The target is a PadR N-terminal domain-containing transcription regulator from Deinococcales.

Target sequence: MDLNLLRGNLDLILLSVLEREGGYGQDISKRVDALTGGEIRLNAGSLYPALHRLERAGFLTASSVTPARGGPPVKTYLLTDAGRAELGRRRESYRSFDEALRSLW

Starting minibinder: SELEEELSRAWERGERAQGRLVRRVFRAKRSGSESDKRKAKAALRRYIRAWERVDELQDLIEQ

All structures and effects on binding here are computed from models of the complex, not measured.

The first mutant is L7N, in helix 1 of the binder, where the leucine only grazes target N43. Relative to the starting design, the predicted interaction is stronger. The asparagine hydrogen bonds to target N43, and binder S8 gains hydrogen bonds to the backbone of target G45 and S46, though binder Q58 loses one to target R41. An amide probably suits this polar spot better. L7N becomes the parent, the design that further changes build on.

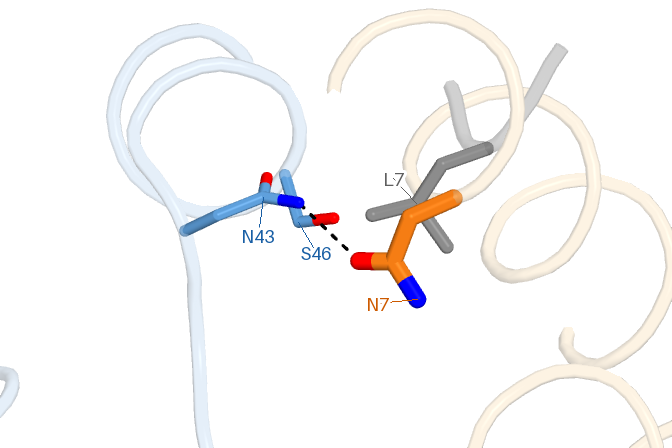
L7N beside target N43 and S46, with the old side chain in gray, the new one in orange and target residues in blue. Here and below, any dashes link polar atoms that lie close in one sampled model; the text counts only contacts that most of the models share.

S8G/Q18F replaces that hydrogen-bonding serine and a helix 1 glutamine that contacts target G8 and N9. This mutant is predicted to stick better than the parent. The glycine makes little contact, but the phenylalanine lies against target G8, N9, Y94 and F97. The added aromatic packing may outweigh the lost hydrogen bonds, although neither change is tested alone. Both carry forward.

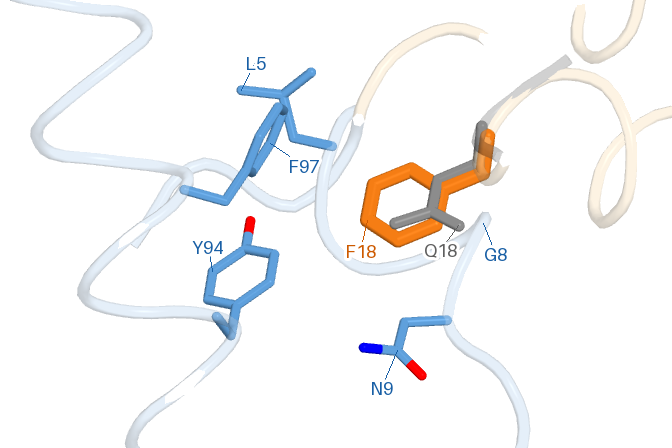
Q18F with target L5, G8, N9, Y94 and F97.

E5A changes a helix 1 glutamate with no lasting target contact. The prediction places it level with the parent. Alanine doesn't engage the target either, which probably explains the tie, and the parent keeps E5.

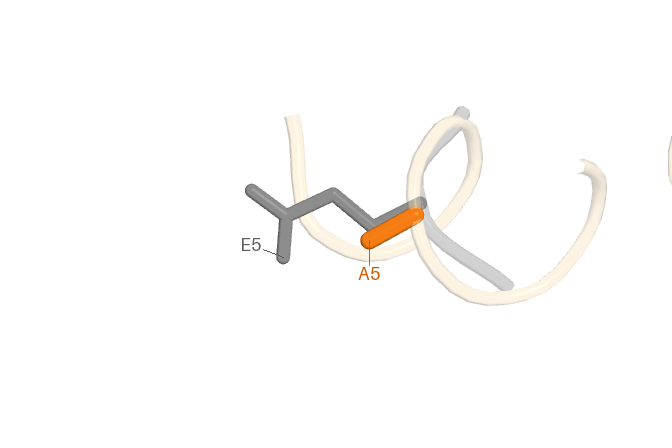
E5A, with no target residue near enough to draw.

Q58E, in helix 2, alters a glutamine that rests on target R41 and, in this parent, hydrogen bonds to target N43. The computed interface is worse. The glutamate trades those contacts for a salt bridge to target R7, apparently a poor exchange, so Q58 stays.

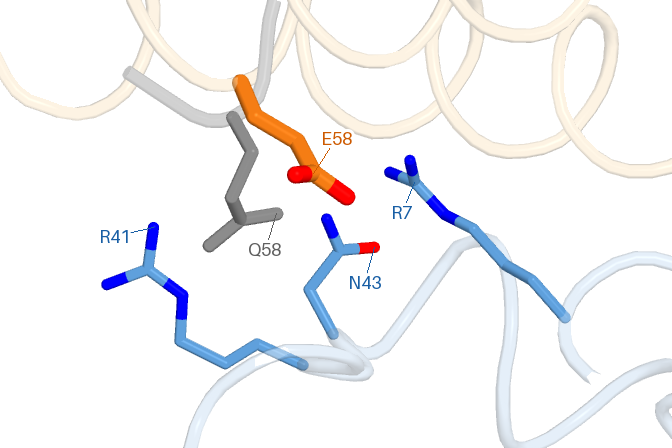
Q58E among target R7, R41 and N43.

F26L/K37G takes out a helix 1 ring lying across target S96, F97 and A100, and a helix 2 lysine leaning on target L104. With these changes, the binder's hold is expected to loosen. Both replacements only brush the target. Lost packing is a plausible cause, and glycine may also destabilize the helix, but the effects can't be separated. Neither is kept.

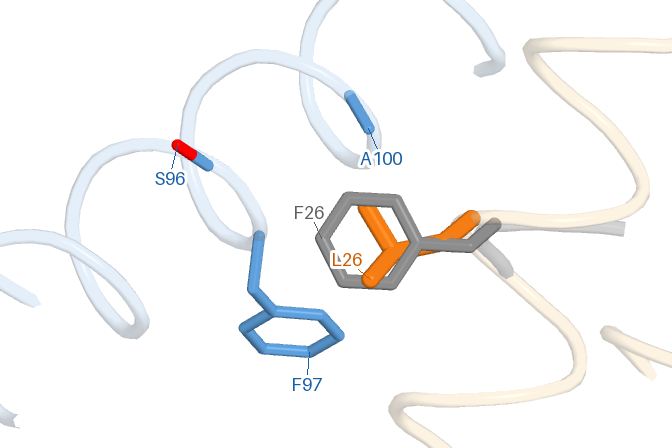
F26L facing target S96, F97 and A100.

L21I/V25S changes two helix 1 residues that touch target F97, with the valine also reaching target A100, L101 and L104. Predicted affinity falls sharply, and the pair is dropped. There is no reliable model of the complex to inspect. A hydroxyl in such a hydrophobic patch could be costly, though the differently branched isoleucine may contribute.

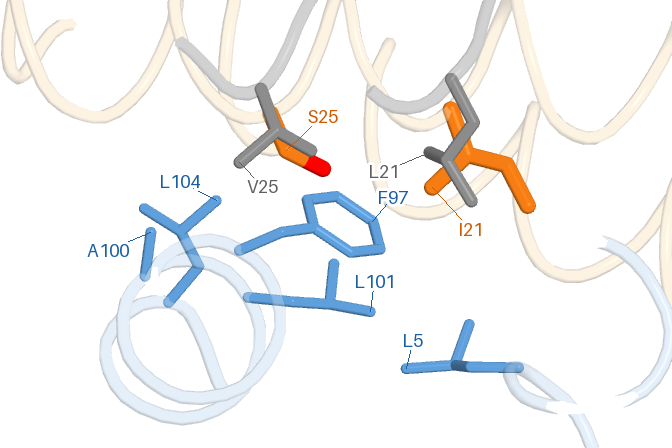
L21I/V25S with target L5, F97, A100, L101 and L104.

E15F/D59Q replaces two acids. Binder E15, in helix 1, forms a salt bridge with target R53, touches target L10 and sits near the like charge of target D11; binder D59, in helix 2, pairs with target R41. The modelled interaction is far weaker than the parent's, with no trustworthy binding pose. Neither replacement can form a salt bridge, which may be why. The parent stands.

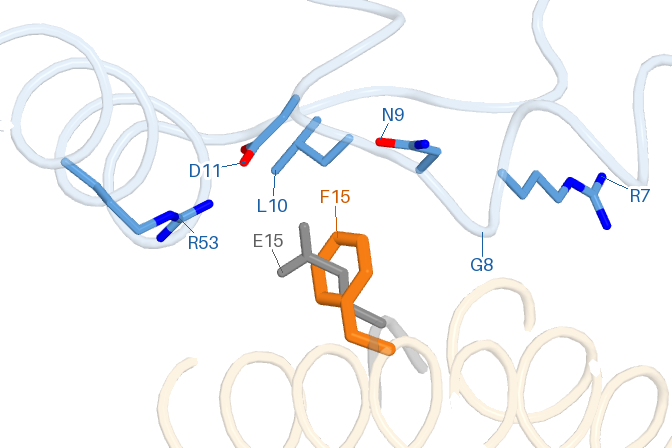
E15F near target R7, G8, N9, L10, D11 and R53.

W11S/E15M changes that same glutamate along with a helix 1 tryptophan nestled against target L10, I40, L42 and S46. The mutant is predicted to stick far worse and is discarded. The serine offers just a hydrogen bond to target S46, while the methionine touches target L10 without the salt bridge. Losing both a broad hydrophobic contact and a charge pair is the likely problem.

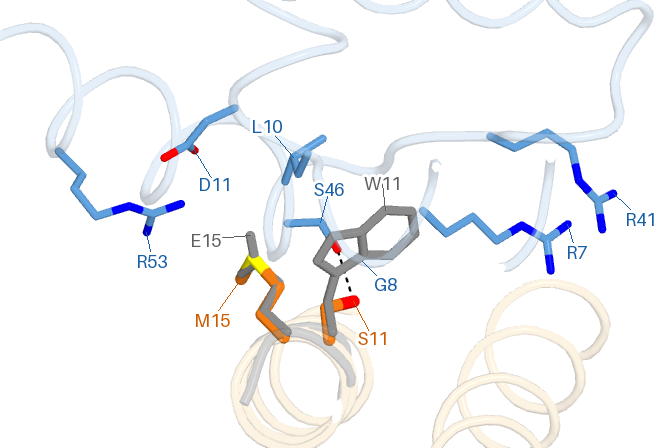
W11S/E15M with target residues including L10, S46 and R53.

Y47T/E62D sits in helix 2. The tyrosine packs against target N4, L5 and G8 and hydrogen bonds to their backbone, and the glutamate pairs with target R41. Modelling places this mutant below the parent, which stays. The aspartate keeps the salt bridge, but the threonine makes no stable contact, and binder F18 slips off target N9 and Y94. That points toward the missing tyrosine without proving it.

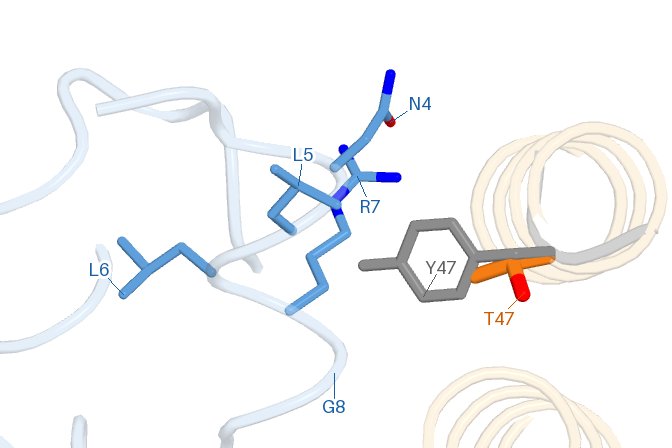
Y47T alongside target N4 through G8.

K37Y puts a ring in place of the lysine that leans on target L104. The computed interface is much worse than the parent's, so K37 stays. The tyrosine still rests on target L104, and the contacts don't explain the drop.

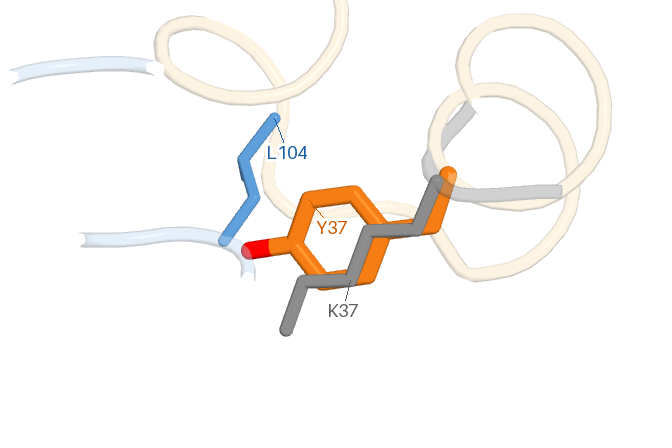
K37Y next to target L104.

E15H/V22F changes the partner of target R53 and a helix 1 valine that touches target F97. The binder's grip is expected to weaken, and the pair is set aside. The histidine lies against target R53 with no salt bridge, and the phenylalanine meets target S93 and F97. The lost charge, the added bulk or both could be responsible.

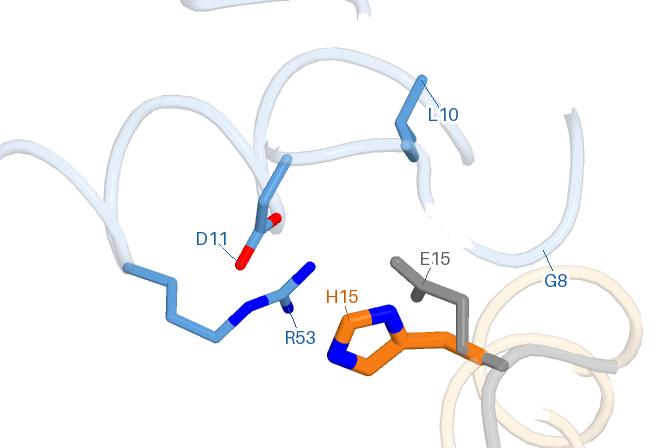
E15H with target G8, L10, D11 and R53.

V22S changes only that valine on target F97. Predicted affinity rises, making this the new parent. The serine still touches target F97, while binder E15 shifts its packing from target L10 to G8. A smaller side chain may let the helix settle differently, but the contacts offer no clear explanation.

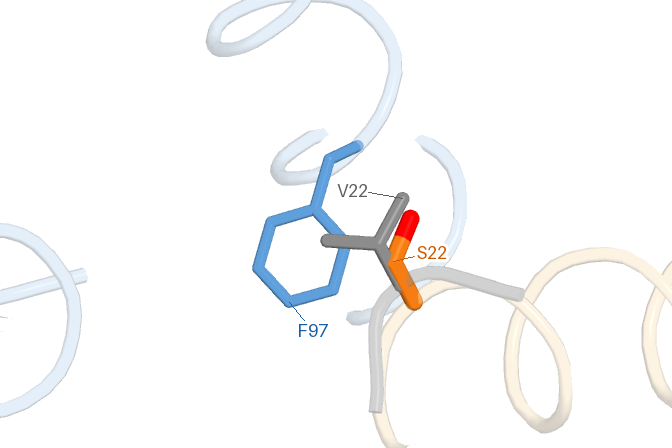
V22S next to target F97.

S22V/Y47T restores the valine beside target F97 and removes the tyrosine bonded to the backbone of target N4, L5 and G8. Relative to the parent, the predicted interaction is far weaker. The valine keeps its contact, but the threonine again fails to engage, and binder F18 again leaves target N9 and Y94. Undoing a favorable change probably compounds the loss of the tyrosine. Neither carries forward.

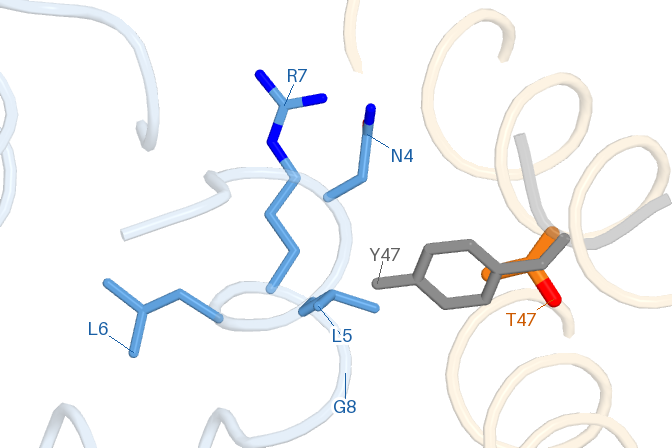
Y47T facing target N4, L5, L6, R7 and G8.

D55W replaces a helix 2 aspartate that forms salt bridges with target R7 and R41. The mutant is predicted to stick much worse than the parent and is dropped. The tryptophan lies against target R7, but the bridges are gone and binder W11 loses target I40. A bulky neutral ring seems a poor substitute for an acid between arginines.

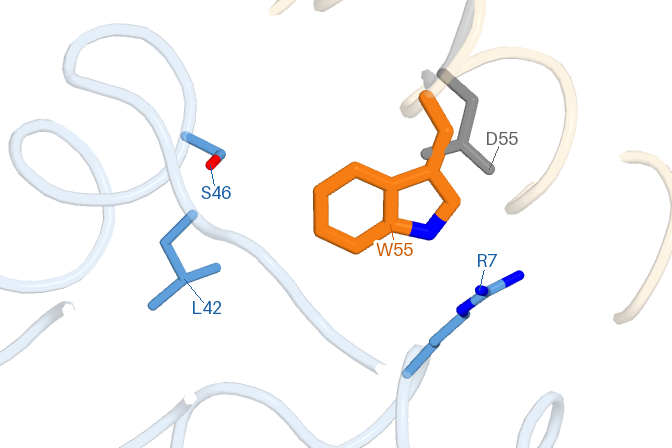
D55W with target R7, L42 and S46, the old binder overlaid on the new pose.

K29A trims a helix 1 lysine that rests on target A100. The calculation puts it level with the parent, which is retained. The alanine only skims target A100, S103 and L104, suggesting that the lysine's contact adds little.

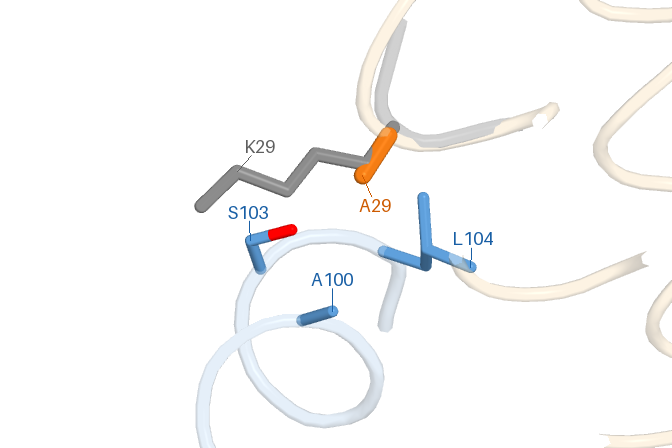
K29A near target A100, S103 and L104.

L21R/D59Q changes the leucine on target F97 and an aspartate paired with target R41. The computed interface is far worse, and the binder can't be placed with confidence. A charge in the hydrophobic patch and a lost salt bridge are both plausible causes. The parent is unchanged.

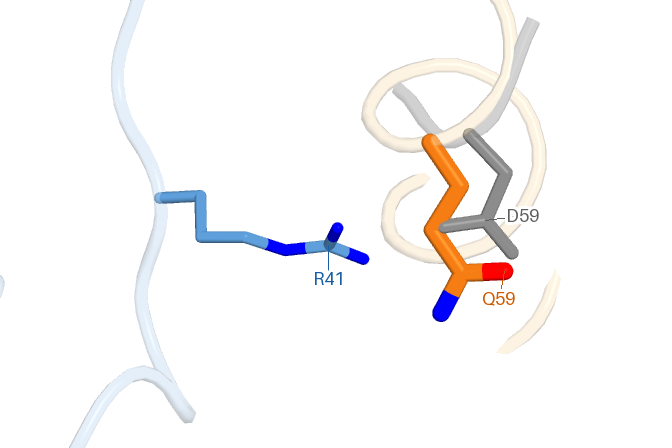
D59Q beside target R41, the mutant overlaid on the earlier design's pose.

E15F now comes alone, replacing the glutamate that touches target G8 and pairs with target R53. The hold is expected to loosen greatly, so it is rejected. Again no dependable pose emerges. This change is enough for a large loss without D59Q, probably because it puts a large nonpolar ring where a charge pair was.

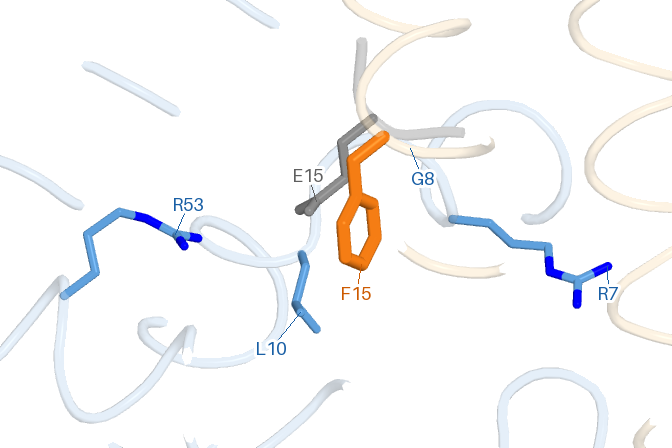
E15F with target R7, G8, L10 and R53.

S22W/W51Y changes the serine on target F97 and a helix 2 tryptophan lying on target R7 and G8. Predicted affinity falls, and the parent stays. The new tryptophan spans target S93, Y94 and F97, while the tyrosine keeps the old partners and adds a hydrogen bond to the backbone of target R7. Binder A40 loses target W105 as binder L44 gains it, so added bulk may shift the fit, but neither change can be singled out.

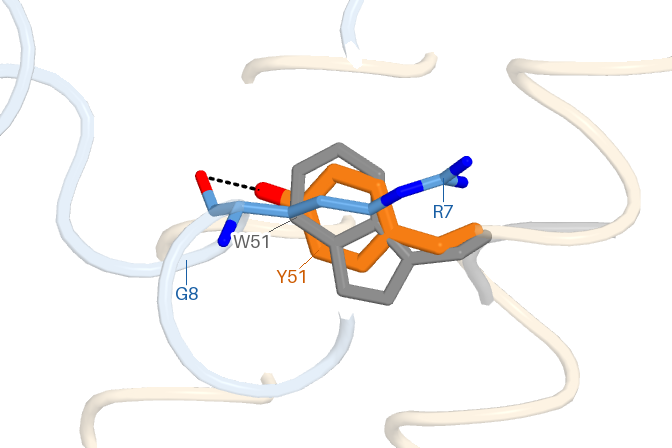
W51Y beside target R7 and G8.

E15V puts a small hydrophobic residue in place of the glutamate paired with target R53. The modelled interaction is weaker than the parent's, and the change isn't kept. The valine hardly reaches target G8 and L10, and binder D55 also loses its bridge to target R41. The glutamate's salt bridge seems worth more than any relief from repulsion by target D11.

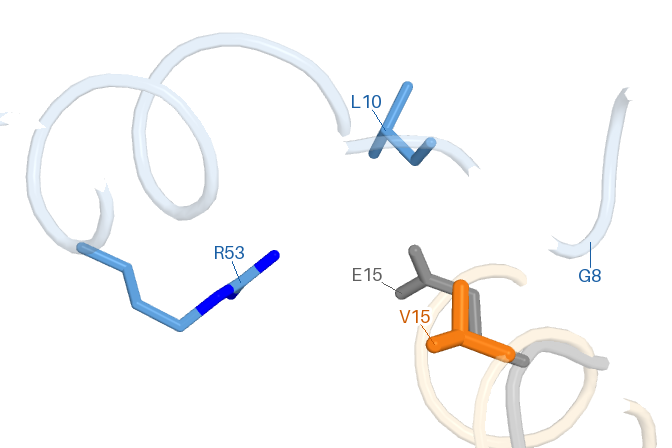
E15V near target G8, L10 and R53.

The best design overall is L7N/S8G/Q18F/V22S, predicted to bind far better than the start, with a confidently modelled interface.

Final sequence: SELEEENGRAWERGERAFGRLSRRVFRAKRSGSESDKRKAKAALRRYIRAWERVDELQDLIEQ

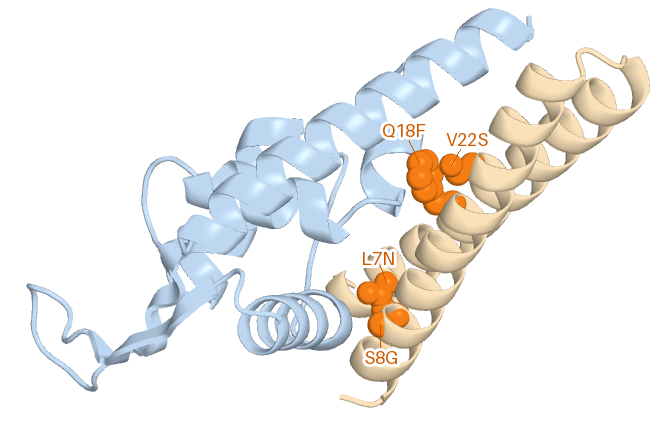
The final complex, with the target in pale blue, the binder in pale orange and side chains that differ from the start as orange spheres.

For this target, the predictions favor hydrophobic packing backed by well-placed polar groups. Binder W11 covers target L10, I40 and L42, and binder F18, introduced together with S8G, reaches target Y94 and F97. Binder L21, V25 and F26 fill the patch around target F97 and A100, while binder Y47 has the length and hydroxyl to reach the backbone around target L5. Support for these comes from paired changes, so their individual shares are uncertain.

The models also favor acids at binder positions 15 and 55, facing target R53 and target R7 and R41 respectively, with binder D59 and E62 also pairing with target R41. Neutral amides suit binder positions 7 and 58 beside target N43. On the binder, a small serine does best at 22, lysine beats tyrosine at 37, and positions 5 and 29 tolerate alanine. The predictions argue against trading salt bridges for hydrophobic side chains, shrinking the main packing residues or making them polar, and adding bulk simply to gain contacts.